Mutating a minibinder against a Bacteroidota YceI-like protein

The target was a lipid/polyisoprenoid-binding YceI-like domain-containing protein from Bacteroidota, possibly just one domain of it: MKFQIAIVLLIFSNFLAKAQSNIQISSADVSFVFVNNDVEGTLEGFTSESVLDFDQIENSKLKGSVNVETISTGNSVRNWSLRRGKYFDVDNFPKINFESSSVRQEGDIITVNGKLTIKDVTKDITFSFERNNKQLVGKTTLYSSDYGINIKSDREKNKVLVKLVFQLK

The starting design was this 78-residue minibinder: MDPEVAELLDFFVRKDPFLRRKRSSVFGNPDALERMEELLQEQLDSFKEAGDPDLPSDDIIELLEGALAVVRAARAAQ

A model of the two together, with the target as the first chain:
């Protein structure tokens, strides 16, 4: 009887420890660069329903959004113009949303595949993350014209570098 | 008036403390119109000096020129 109780307690203890391995994102810095003219910008209003399992990375889910109305590029007239119906159309599409479909790790690189929605366009995208203690630093490249945000007529001139800096709880 | 030009003028009215105080009377106030012209011209010069005509600034330049023409016409009518 005593031996059976000890076995049950060990199994129960391991189950509780595994439940506590789920890590959440507490905050994010979202920044980007319009490569063609080296225009840097930020987006605020980050919210997340992400759960990260660094013991079983494939069980992780990244899901979050930012408020497009907060777009800041260092010029108030440019910020106003980007919010217009011609570009981000924030009155109709107030948020940029991301939801992961798969998460894998190979060495120090965490690869997150998912769907990014800007305006009414949803596309597959891949983020590459590296963990540094309680930070995840993610990067991707996209083309704003693929989402109907035509800064330039030439697609290559619409290249955007995206950087995410997540703080982990 | 072009609706987008009107939106740009309204943006400057809300952004600038002096123009904000004059809000509904901007086009009847010579000092407010002078201030508006200065702000529009400063931004137009800034976007033209950036050097890349293919920036999102291309349509911004057209809008600023349109807004400036409206303000200048209003000043001439004073």
């Amino acid at each position: 009887m005593k031996f059976q109780i000890a076995i049950v307690l060990l199994i129960f203890s391991n189950f509780l420890a595994k439940a506590q391995s789920n890590i959440q994102i507490s905050s994010a810095d979202v920044s980007f660069v319009f490569v063609n003219n080296d225009v840097e910008g930020t987006l605020e209003g980050f919210t997340s329903e992400s759960v990260l399992d660094f013991d079983q990375i494939e069980n992780s889910k990244l899901k979050g959004s930012v408020n497009v109305e907060t777009i800041s590029t260092g010029n108030s007239v440019r910020n106003w113009s980007l919010r217009r119906g011609k570009y981000f159309d924030v009155d109709n599409f107030p948020k940029i949303n991301f939801e992961s479909s798969s998460v894998r790790q190979e060495g120090d690189i965490i690869t997150v595949n998912g769907k990014l929605t800007i305006k009414d366009v949803t596309k597959d995208i891949t983020f590459s993350f590296e963990r540094n203690n309680k930070q995840l630093v993610g990067k991707t490249t996209l083309y704003s014209s693929d989402y109907g945000i035509n800064i330039k007529s030439d697609r290559e001139k619409n290249k955007v570098l995206v950087k995410l800096v997540f703080q982990l709880k | 008036m072009d609706p987008e030009v009107a939106e740009l003028l309204d943006f400057f009215v809300r952004k600038d403390p002096f123009l904000r105080r004059k809000r509904s009377s901007v086009f009847g106030n010579p000092d407010a119109l002078e201030r508006m012209e200065e702000l529009l011209q400063e931004q137009l010069d800034s976007f033209k000096e950036a050097g890349d005509p293919d920036l999102p600034s291309d349509d911004i330049i057209e809008l600023l020129e349109g807004a400036l023409a409206v303000v200048r016409a209003a000043r001439a009518a004073q």

The site centred on the target's helix from S76 to R83, with neighbouring loops contributing N37, N75, R84, K86, Y87, I151 and K152. The binder met it with helices 1, 3 and 4 and the loop before helix 4. Every structure and binding effect described here was computed, not measured.

The first variant combined E4D, F11G and P56T. In helix 1, E4 formed a salt bridge with target R84 and F11 lay against target S76, V77 and W80, while P56 in helix 4 touched target I151. Predicted affinity came out far behind that of the starting design. No reliable bound arrangement emerged, so there were no contacts to compare. Trading an aromatic ring for helix-weakening glycine was a plausible cause, but it was not tested alone.

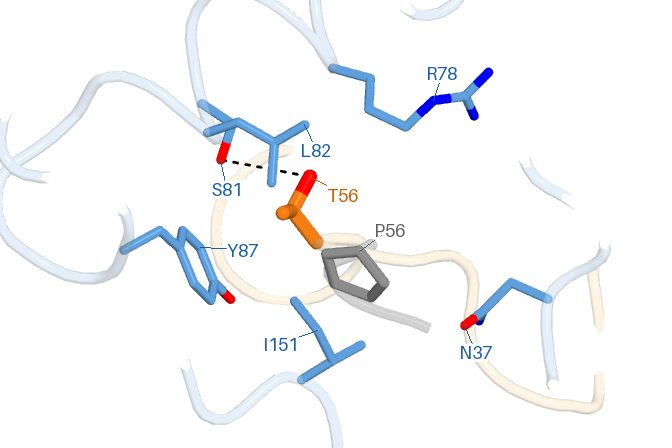
P56T beside target N37, R78, S81, L82, Y87 and I151, with the old side chain gray, the new one orange and target residues blue. Each close-up shows one of several predicted models, with close polar atoms joined by dashes; a bond that most other predictions lack is treated as absent in the text.

P56L changed only the proline resting on target I151. Bearing this mutation, the binder was predicted to bind more strongly, and it became the current lead. Leucine reached target S81, L82 and Y87 as well as I151, probably filling a largely hydrophobic pocket better than proline. Nearby, binder D54 and I60 picked up target R78, and the loop exchanged a hydrogen bond to target N36 for one to N37.

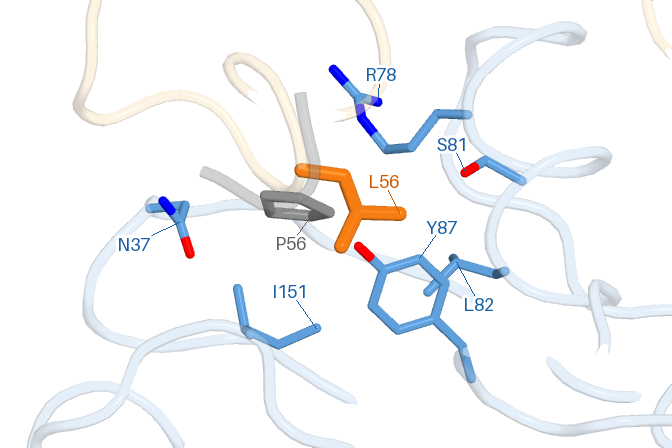
P56L among target N37, R78, S81, L82, Y87 and I151.

F11N replaced the ring covering target S76, V77 and W80 with a small amide. This variant was expected to bind more weakly than the current lead and was dropped. N11 kept only the W80 contact. The lost nonpolar coverage probably mattered, even though binder I60 now reached target V77.

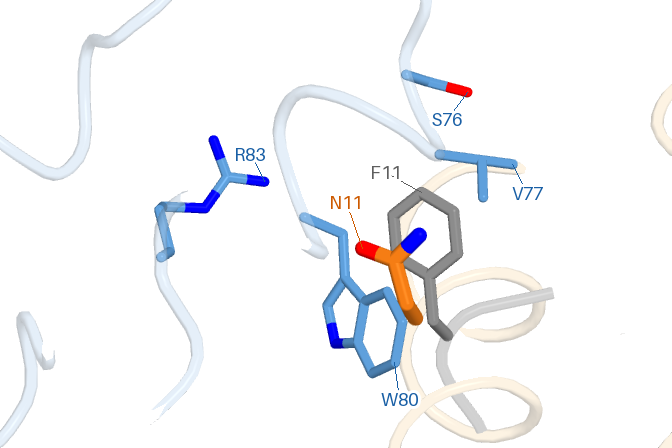
F11N with target S76, V77, W80 and R83.

P53S altered a loop proline whose backbone hydrogen-bonded to target N37. The modelled interface was likely better than the current lead's, and the mutation was kept alongside P56L. S53 only grazed N37, and the backbone of binder D52 took over the hydrogen bond. A more flexible loop may have settled more comfortably, though that swap alone hardly explained the gain.

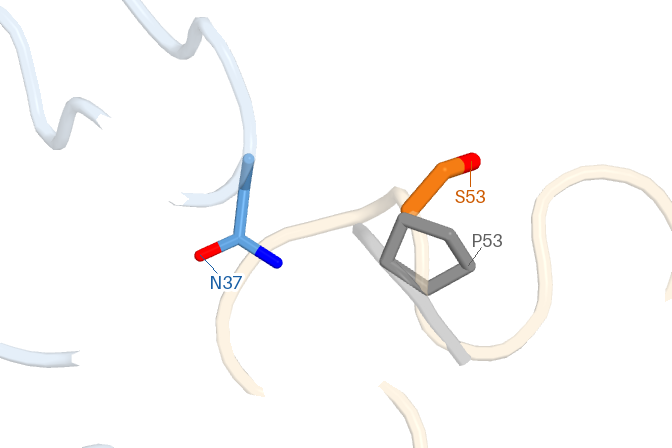
P53S next to target N37.

F11Y added a hydroxyl to the ring lying on target S76, V77 and W80. The prediction suggested a less potent binder, so phenylalanine stayed. Tyrosine hydrogen-bonded to the backbone of target S76 and still touched W80, but lost V77. Satisfying the hydroxyl may have pulled the ring out of a better position.

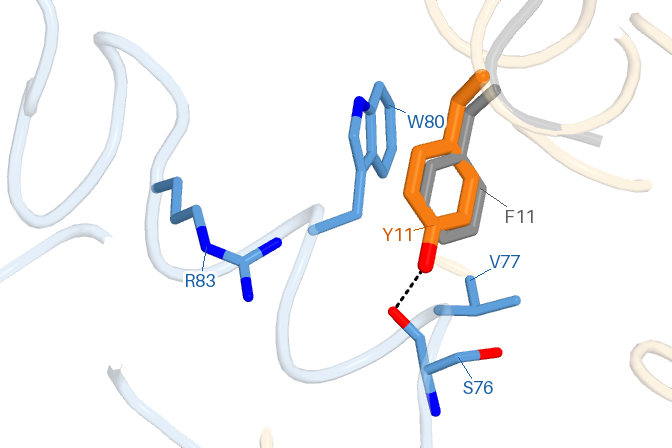
F11Y with target S76, V77, W80 and R83.

E7F, F47E and S53E came together. F47 in helix 3 sat against target N75 and V77, whereas E7 and S53 merely brushed target W80 and N37, respectively. Computed affinity fell far behind the current lead's, and none was kept. F7 and E53 remained marginal, E47 scarcely reached target N75, and binder Q43 lost its hydrogen bond to that residue. Putting a charge where an aromatic ring had covered V77 was the likeliest problem, though the three effects could not be separated.

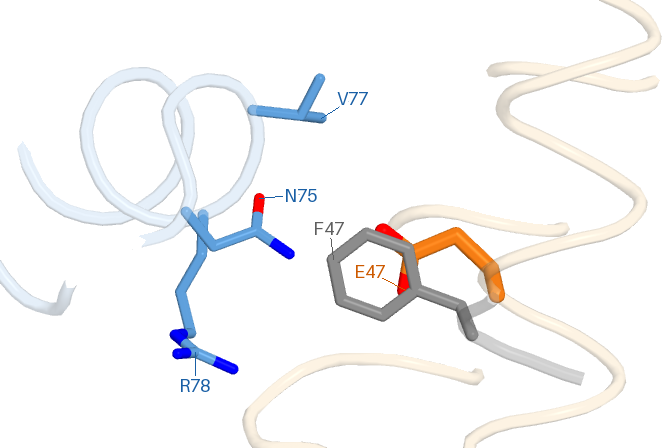
F47E near target N75, V77 and R78.

L63P replaced a helix 4 leucine that leaned on target W80. With this mutation, the binder was predicted to bind less strongly, so it was set aside. Proline made no lasting target contact, and binder D59 lost its salt bridge to target R84. Gains elsewhere apparently did not compensate. Lacking a backbone NH, proline may also have distorted the helix.

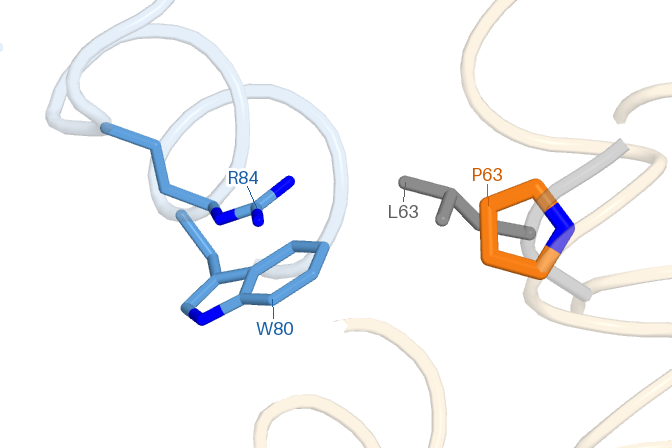
L63P with target W80 and R84.

E4D, now alone, shortened the acid paired with target R84. The variant was expected to bind about as tightly as the current lead, which stayed in place. Aspartate preserved the salt bridge, suggesting that either length could reach the flexible arginine.

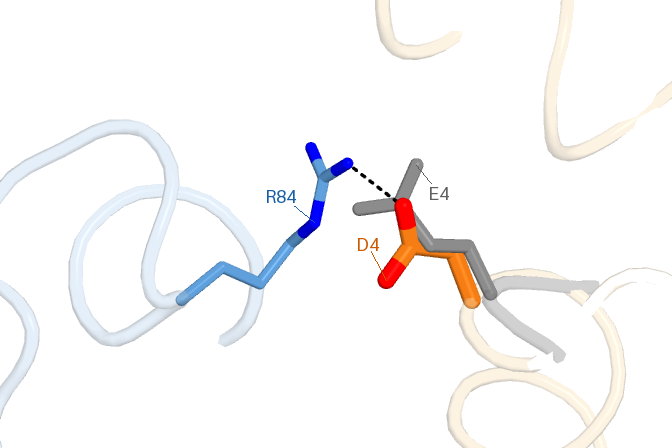
E4D opposite target R84.

E7S, F11N and L63H changed three residues around target W80. E7 had skimmed it, L63 rested on it, and F11 covered it along with target S76 and V77. The predicted interface was likely better, and this variant became the current lead. All three new side chains contacted W80, and each added hydrogen bonding to the target: S7 to W80, N11 to R83 and the S76 backbone, and H63 to R84. Together they seemed to suit a tryptophan with polar neighbours. F11N alone had been unfavourable, so its value apparently depended on its surroundings, and no single mutation could take the credit.

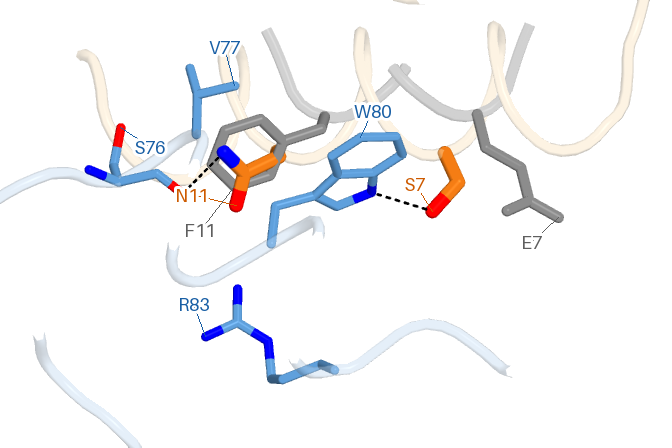
F11N and E7S with target S76, V77, W80 and R83.

E34A removed a helix 3 charge that had no persistent contact with the target. Modelling suggested roughly equal binding potency, and the mutation was not carried forward. Alanine also stayed clear of the target, which probably explained the result. Binder D59 lost its hydrogen bond to target Y87 at no evident cost.

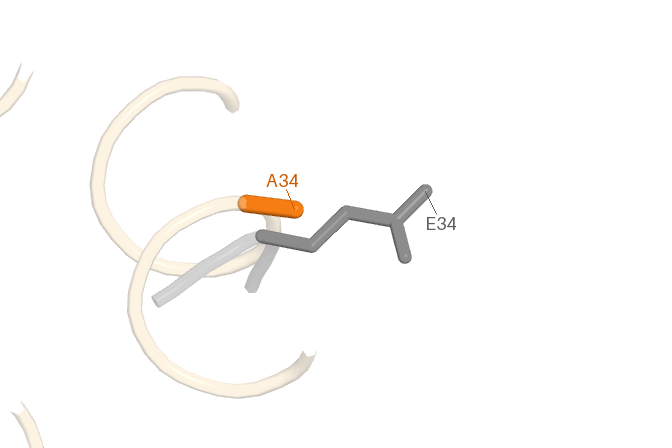
E34A, with no target residue close enough to draw.

L8D put an acid in place of a helix 1 leucine lying against target W80. Predicted affinity came out far behind the current lead's, so leucine stayed. D8 still touched W80 and even formed a salt bridge with target R84, but binder S7 lost its hydrogen bond to W80 and N11 lost its packing there. The likely costs were partly burying a carboxylate and disturbing the arrangement around the indole.

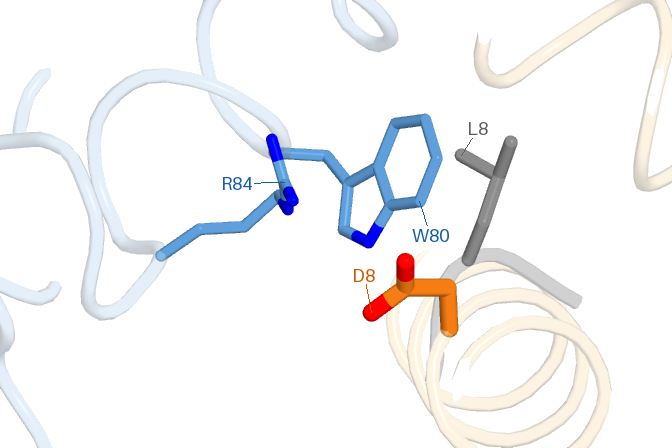
L8D near target W80 and R84, with the old binder laid onto the new pose.

Another variant carried Q43F, L56P and L64I. Q43 hydrogen-bonded to target N75 and touched V77, L56 nestled among target R78, L82, Y87 and I151, and L64 just grazed target V77. This binder was predicted to bind far less strongly and was discarded. F43 and I64 both contacted V77, but phenylalanine could not supply the hydrogen bond, and P56 reached only target S81 and Y87. Binder D59, I60 and H63 also lost contacts. Given the earlier P56L result, restoring proline probably contributed.

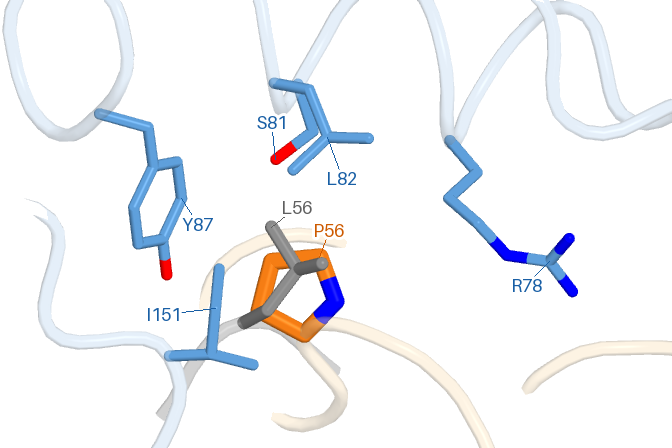
L56P among target R78, S81, L82, Y87 and I151.

K48R exchanged a helix 3 lysine that made no stable target contact. The variant was expected to bind about as tightly as the current lead and was not adopted. Arginine found no target partner either, consistent with a conservative change outside the interface.

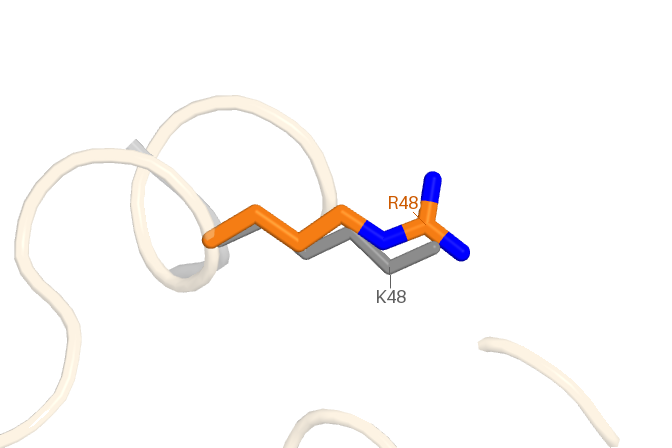
K48R, with no target residue near enough to show.

E4D was then tried with S7, N11 and H63 present, where E4 still paired with target R84. The computed interface was likely on a par with the current lead's, so E4 remained. The salt bridge again survived, probably explaining the tie, while binder D59 moved its hydrogen bond from target Y87 to S81.

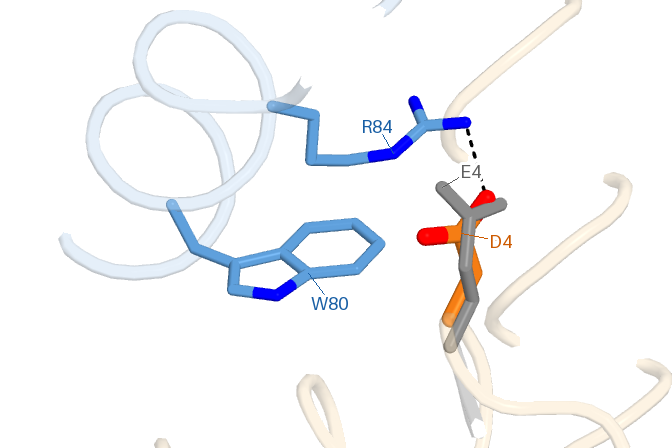
E4D with target W80 and R84.

Q43H, D54I and D59L altered three polar residues. Q43 engaged target N75 and V77, D54 lay against target K152, and D59 made a salt bridge to target R84 and a hydrogen bond to Y87. The prediction pointed to a far less potent binder, and the current lead stood. H43 kept only V77, while I54 and L59 merely brushed target R78 and K86, respectively. Binder F47 also lost target N75, and H63 lost its hydrogen bond to target R84, although S7 gained one. Dismantling these polar contacts probably hurt, but each mutation's share was unknown.

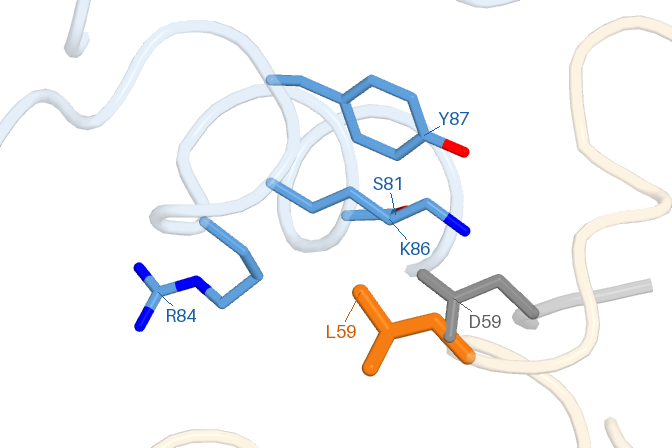
D59L with target S81, R84, K86 and Y87.

The best design overall carried E7S, F11N, P53S, P56L and L63H, and was predicted to bind far better than the start, with a confidently modelled interface: MDPEVASLLDNFVRKDPFLRRKRSSVFGNPDALERMEELLQEQLDSFKEAGDSDLLSDDIIEHLEGALAVVRAARAAQ

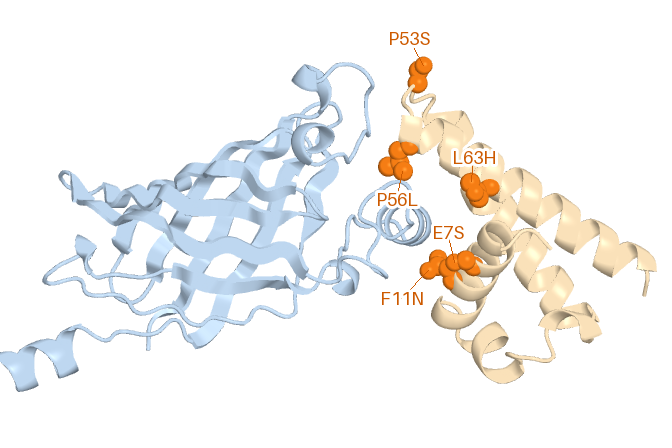
The final complex, with the target pale blue, the binder pale orange and side chains that differ from the start as orange spheres.

For this target, the predictions favoured hydrophobic anchors bordered by well-placed polar groups. The clearest anchors were binder L56, in the pocket formed by target R78, L82, Y87 and I151, and binder L8 against target W80. Around that tryptophan, binder S7, N11 and H63 were favoured as a set; without the other two, position 11 did better with phenylalanine than with asparagine or tyrosine. Serine was preferred to proline at loop position 53, and either acid at position 4 could pair with target R84. Evidence from combined mutations also supported keeping binder Q43 and F47 over target N75 and V77, D54 beside target K152, and D59 facing target R84 and Y87.

The predictions argued against proline at binder positions 56 and 63, an acid at 8 and probably at 47, and possibly glycine at 11 or hydrophobic replacements for the acids at 54 and 59. Changes away from the interface, at 34 and 48, offered nothing. A new hydrogen bond or salt bridge was not enough in F11Y or L8D, where it came at the expense of existing packing.